# Side chain by side chain: a nanobody against YoeB

The target is the bacterial endoribonuclease YoeB: MYKIIFMTQSQKDAKKIASSGLKPKVLELIKIIEEDPFQYPPDYELLKGDMKGLISRRINKQHRLVYEVFESEKLIKIYRMWSHYD

The starting nanobody is: EVQLVESGGGLVQPGRSLTLSCAASGFDVLFKTMGWYRQAPGKQRELVAAIGFSSTNYADSVKGRFTISRDNAKNSIYLQMNSLRPEDTALYYCAKLGGDGFANGRVDEVEYWGQGTQVTVSS

The site on YoeB combines a strand, running from Lys3 to Phe6, with helices that carry Gln11, Ala14, Lys23, Leu27 and Ile30. The nanobody meets it with its three binding loops. CDR1 lies against the helices, CDR2 spans helix and strand, and CDR3 follows the strand toward target Met7 and Gln11. Residues are numbered sequentially along each chain, without an antibody numbering scheme.

All structures and shifts in binding described here are computed, and none has been checked by experiment. Each round makes one change to the working design, the best variant up to that point.

## CDR3 along the strand

Round 1: what does Gly101Leu do to the starting nanobody?

Prediction: Affinity is expected to fall sharply. Binder Gly101 makes a backbone-to-backbone hydrogen bond with target Phe6, whereas the leucine variant cannot be placed reliably on YoeB. Such a close approach of the two main chains may leave no room for a side chain, or may need a bend that glycine adopts most easily. Gly101 stays.

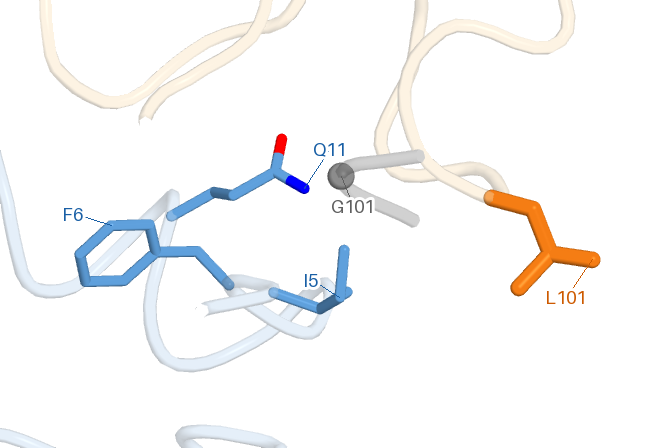
Gly101Leu is overlaid on the earlier pose near target Ile5, Phe6 and Gln11, with the old residue in gray, the new one in orange and the target's residues in blue. The close-ups each come from a single predicted structure, whose polar contacts are dashed; the text follows the consensus of the predictions, so the two can differ.

Round 2: how does Gly99Tyr fare in the same loop?

Prediction: It is expected to reduce affinity greatly. The backbone of binder Gly99 hydrogen-bonds to target Gln11, but with tyrosine no convincing bound arrangement emerges. The large ring may be incompatible with the way this loop sits, and the working design keeps glycine.

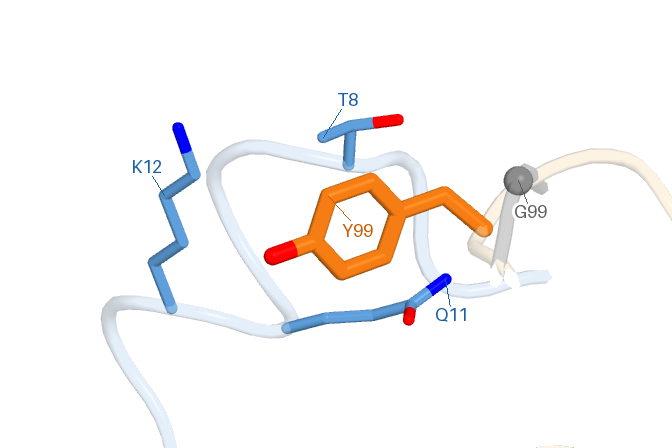
Gly99Tyr is overlaid on the earlier pose beside target Thr8, Gln11 and Lys12.

## CDR1 and CDR2 against the helices

Round 3: what follows from Phe53Ile in CDR2?

Prediction: A large loss of affinity is expected. Binder Phe53 rests on a hydrophobic patch formed by target Ile4, Phe6, Leu27 and Ile30. The isoleucine variant has no dependable pose, so its contacts are unknown. Isoleucine is also hydrophobic, but its shorter, branched shape probably cannot bridge strand and helix as the ring does. The change is dropped.

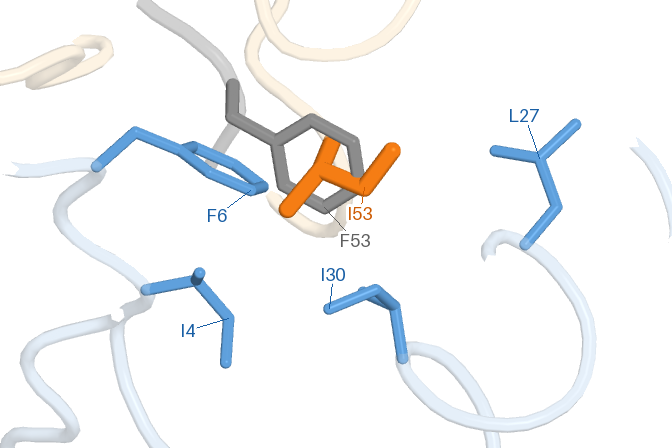
Phe53Ile is shown among target Ile4, Phe6, Leu27 and Ile30.

Round 4: what happens with Lys32Ala in CDR1?

Prediction: This change is expected to enhance affinity. Binder Lys32 lies against target Gln11 and hydrogen-bonds to it, while alanine only grazes Gln11 and Phe6. Gln11 finds another partner in binder Lys96.

The neighbors adjust too. Binder Phe31 trades target Met81 for Val26, and binder Ser54 leaves target Lys3 and the Ile4 backbone to hydrogen-bond with Glu34. A small residue at position 32 may let the loops settle more comfortably, which would outweigh the bond it gives up. Ala32 joins the working design.

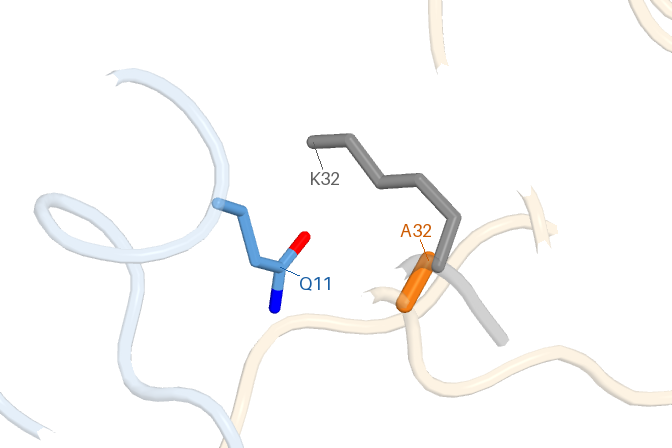
Lys32Ala is shown next to target Gln11.

Round 5: with Ala32 in place, what does Phe53Thr do?

Prediction: Affinity is expected to drop steeply. Where the ring covers target Ile4, Phe6, Leu27 and Ile30, threonine reaches only Phe6. Binder Phe31 regains target Met81, but that apparently does little to offset leaving so much of the patch uncovered. Phe53 remains.

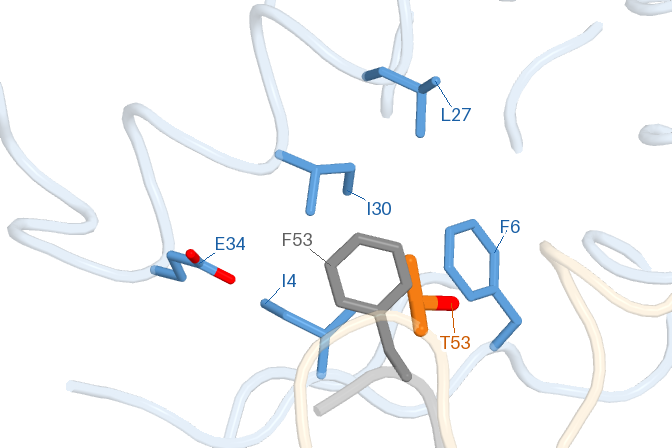
Phe53Thr is shown with target Ile4, Phe6, Leu27, Ile30 and Glu34.

Round 6: how does the design respond to Gly26Asp in CDR1?

Prediction: Expected affinity is essentially unchanged. Glycine and aspartate both only brush target Lys15. Their opposite charges could attract aspartate to that lysine, but no salt bridge appears at this edge of the site. The working design keeps Gly26.

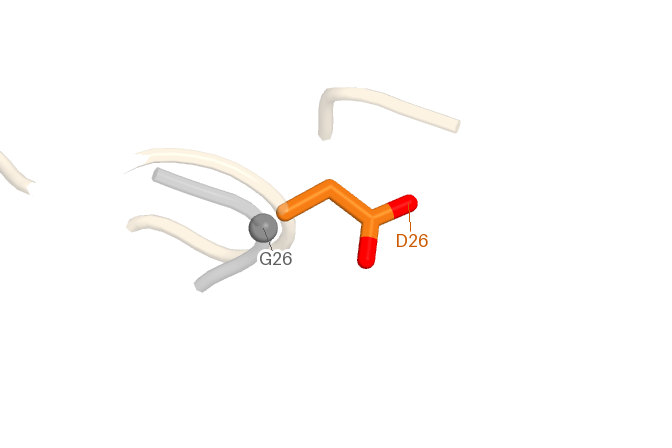
Gly26Asp is shown with no target residue near enough to be drawn.

Round 7: what is the effect of Phe53Gly?

Prediction: It is expected to reduce affinity. Without the ring, position 53 loses target Leu27 and Ile30 and only skims Ile4 and Phe6. A salt bridge between binder Asp100 and target Lys77 also goes.

In return, binder Phe31 reaches target Met81, while binder Thr33 and Ser54 hydrogen-bond to target Gln11 and the Ile4 backbone, respectively. These bonds may be why the predicted penalty is milder than with threonine. The change is not kept.

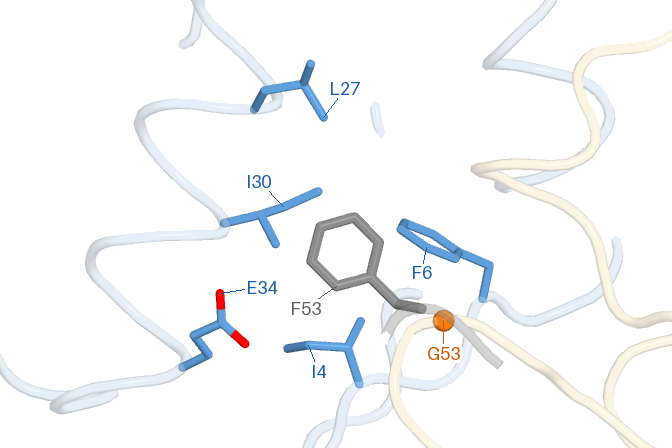
Phe53Gly is shown facing target Ile4, Phe6, Leu27, Ile30 and Glu34.

## From target Lys3 to Gln11

Round 8: what does Gly99Pro do in CDR3?

Prediction: Enhanced affinity is expected. In the working design, binder Gly99 has only glancing contact with target Ile5, Phe6, Met7 and Gln11. Proline sets its compact ring against Met7. Elsewhere, binder Phe31 picks up target Met81, and binder Asp100 loses its salt bridge to target Lys77.

Proline restricts its own backbone, so it may hold CDR3 in a suitable shape while adding a little nonpolar contact. Pro99 is carried forward alongside Ala32.

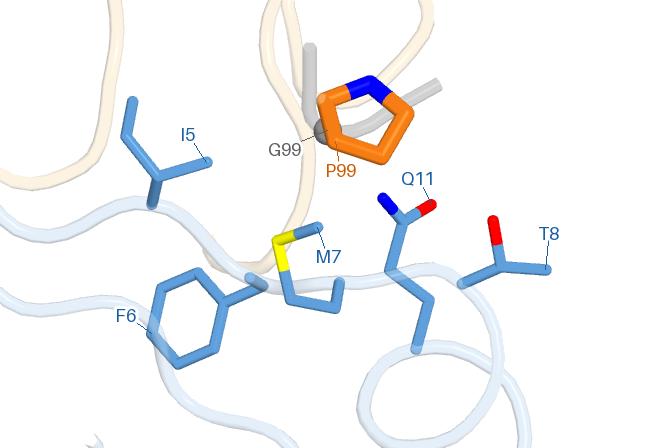
Gly99Pro is shown beside target Ile5, Phe6, Met7, Thr8 and Gln11.

Round 9: further along CDR3, what comes of Ala103Asp?

Prediction: Affinity is expected to stay about level. Alanine has no lasting contact with YoeB, while aspartate forms a salt bridge with target Lys3. Charged groups give up some contact with water when they pair, and that cost may cancel the attraction here. Ala103 is retained.

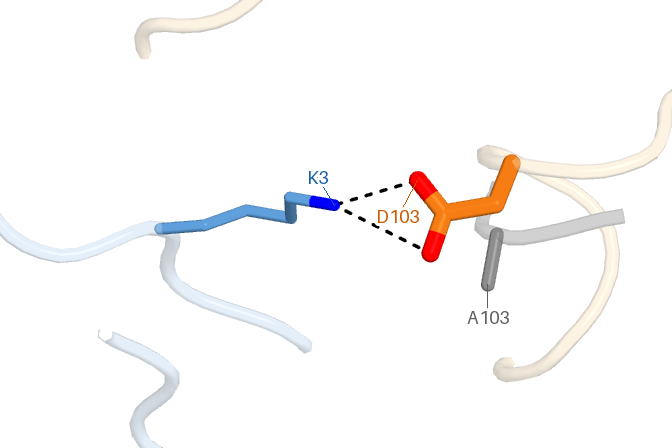
Ala103Asp is shown with target Lys3.

Round 10: how does Ala32Ser compare with the working design?

Prediction: No real shift in affinity is expected. Like alanine, serine sits at the limit of contact with target Phe6 and Gln11, and its hydroxyl gains no bond to the target. This fits the idea that small size matters more than polarity at position 32. Alanine stays.

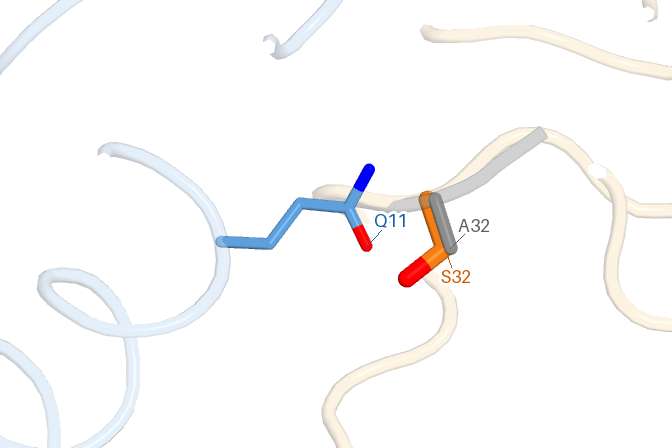
Ala32Ser is shown near target Gln11.

Round 11: what happens with Gly52Thr in CDR2?

Prediction: The change is expected to enhance affinity. Binder Gly52 makes no consistent contact with YoeB. Threonine hydrogen-bonds to the backbone of target Ile4 and leans on Ile5. With both polar and nonpolar groups, it seems well matched to a strand that offers main-chain bonding beside a hydrophobic side chain.

Around it, binder Phe31 shifts from target Leu27 to Ile30, binder Phe53 adds target Lys31, and binder Ser55 meets target Lys3. Thr52 enters the working design.

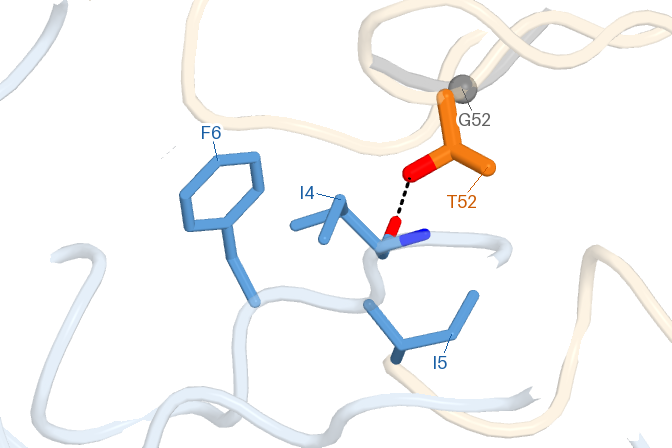
Gly52Thr is shown along target Ile4, Ile5 and Phe6.

## Around target Ile5, Phe6 and Met7

Round 12: what does Pro99Ile do?

Prediction: A steep reduction in affinity is expected. Isoleucine lies against target Met7 just as proline does, and the only contact lost is between binder Phe31 and target Ile30. The contacts do not explain so large an effect. Proline's backbone geometry may matter more than touching Met7, and Pro99 is kept.

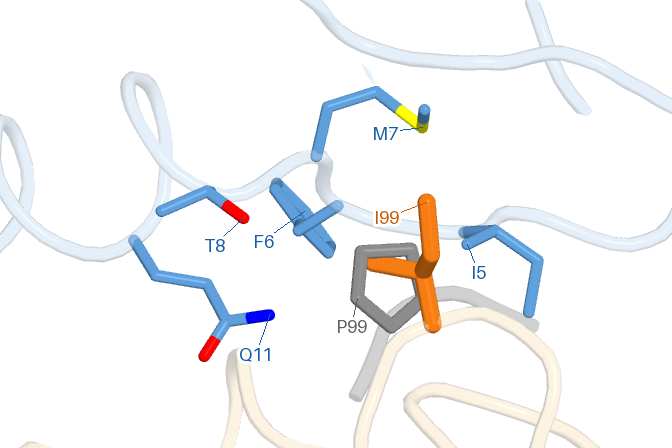
Pro99Ile is shown with target Ile5, Phe6, Met7, Thr8 and Gln11.

Round 13: how does Phe53Met fare?

Prediction: Affinity is expected to decline. Methionine keeps the ring's contacts with target Phe6, Leu27 and Ile30 but gives up Ile4, Lys31 and Glu34. Binder Thr52 loses its bond to the target backbone, and binder Phe31 moves from target Ile30 back to Leu27. A flexible hydrophobic chain appears to be only a partial substitute for a broad, rigid ring. Phe53 stays.

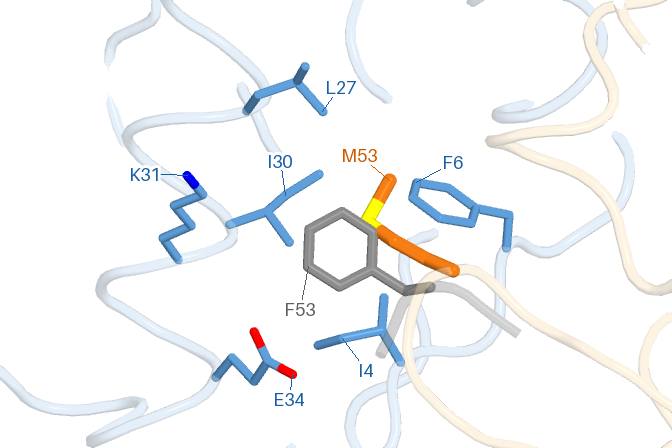
Phe53Met is shown amid target Ile4, Phe6, Leu27, Ile30, Lys31 and Glu34.

Round 14: what is the effect of Phe102Ile in CDR3?

Prediction: This is expected to reduce affinity. Binder Phe102 lies across target Lys3 and Ile5, whereas isoleucine scarcely reaches Ile5. The hydrogen bond to the target Ile4 backbone passes from binder Thr52 to Ser54, and binder Phe31 exchanges target Val26 and Ile30 for Leu27. The ring's reach over the strand may help seat the other loops as well. The change is set aside.

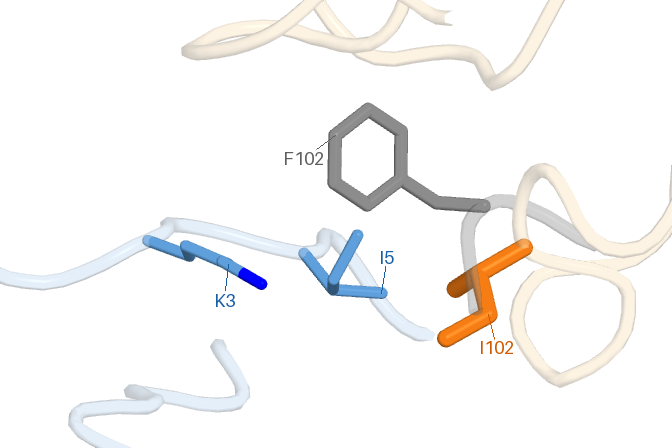
Phe102Ile is shown beside target Lys3 and Ile5.

Round 15: what does Phe53Gly do now that Thr52 and Pro99 are present?

Prediction: Affinity is expected to fall a long way. The ring's spread across target Ile4, Phe6, Leu27, Ile30, Lys31 and Glu34 shrinks to faint contact with Ile4 and Glu34. Binder Phe31 gains target Leu27 and the backbone of binder Ser54 bonds to target Glu34, apparently without making up the difference.

The predicted penalty is larger than in round 7, perhaps because the ring covers more of YoeB in this working design. Phenylalanine is retained.

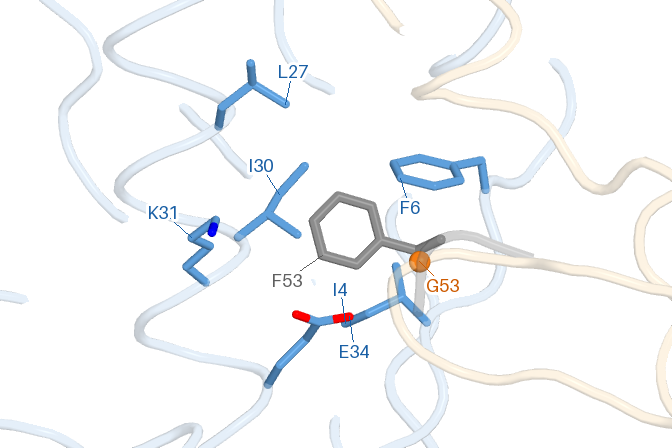
Phe53Gly is shown with target Ile4, Phe6, Leu27, Ile30, Lys31 and Glu34.

Round 16: what comes of Pro99Arg?

Prediction: It is expected to reduce affinity severely. Arginine gives up proline's contact with target Met7 and only grazes Thr8. Binder Ser54 takes over from Thr52 at target Ile4, and binder Phe31 slips from target Val26 and Ile30 to Leu27. A long, charged side chain probably offers neither the compact fit nor the backbone restraint of proline, which stays.

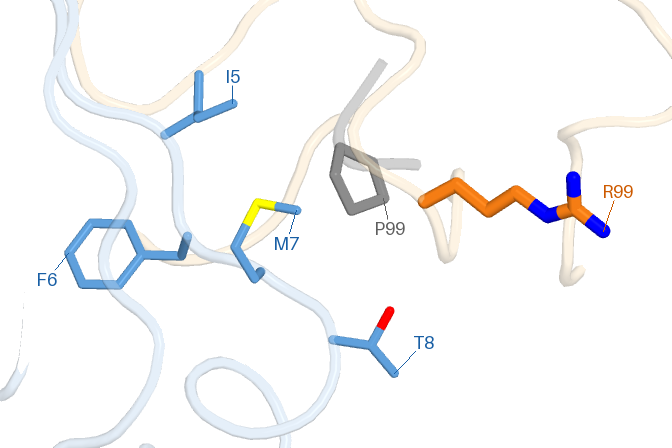
Pro99Arg is shown near target Ile5, Phe6, Met7 and Thr8.

Round 17: how does the design respond to Phe102Tyr?

Prediction: Expected affinity remains much the same. Tyrosine still rests on target Ile5, although both it and binder Ser55 lose contact with target Lys3. Together with the isoleucine result, this suggests that an aromatic ring on Ile5 is the important feature. The working design keeps Phe102.

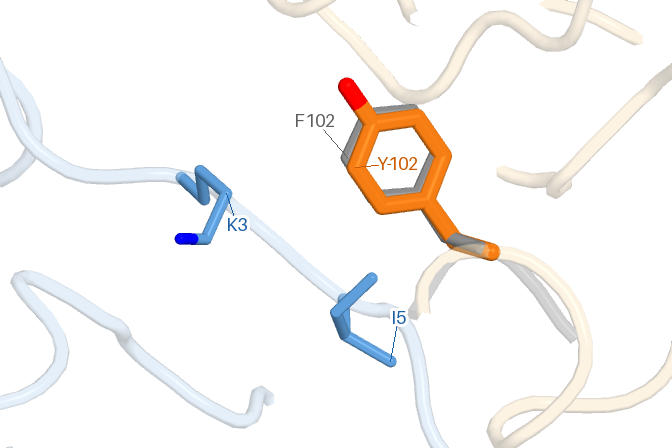
Phe102Tyr is shown next to target Lys3 and Ile5.

## The whole interface

The best design of the series carries Lys32Ala, Gly52Thr and Gly99Pro. Its interface is modelled with confidence, and its affinity is predicted to be far higher than that of the starting nanobody.

Its sequence is: EVQLVESGGGLVQPGRSLTLSCAASGFDVLFATMGWYRQAPGKQRELVAAITFSSTNYADSVKGRFTISRDNAKNSIYLQMNSLRPEDTALYYCAKLGPDGFANGRVDEVEYWGQGTQVTVSS

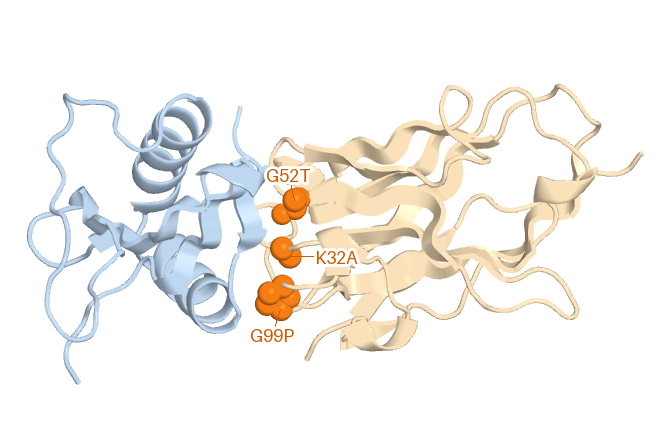
The final complex shows YoeB in pale blue and the nanobody in pale orange, with the side chains that differ from the start as orange spheres.

## What YoeB wants from a binder

The predictions favor aromatic rings on the hydrophobic surface between YoeB's strand and helices. Binder Phe53 covers target Ile4, Phe6, Leu27 and Ile30, and isoleucine, threonine, methionine and glycine all fall short there. Binder Phe31 covers the adjoining surface, supported by Leu30 on target Leu27 and an Asp28 salt bridge to target Lys23, though these positions are not varied.

Along the strand, the favored binder residues are threonine at 52, bonded to the target Ile4 backbone, and phenylalanine or tyrosine at 102, over target Ile5. CDR3 does best with proline at 99, against target Met7, and with glycine kept at 101. In CDR1, position 32 suits a small residue such as alanine or serine, leaving target Gln11 to binder Lys96.

The predictions argue against removing the ring at binder position 53 or 102, and against bulky side chains at 32, 99 or 101. Adding negative charge at 26 or 103 brings no expected gain in affinity, even where a new salt bridge forms.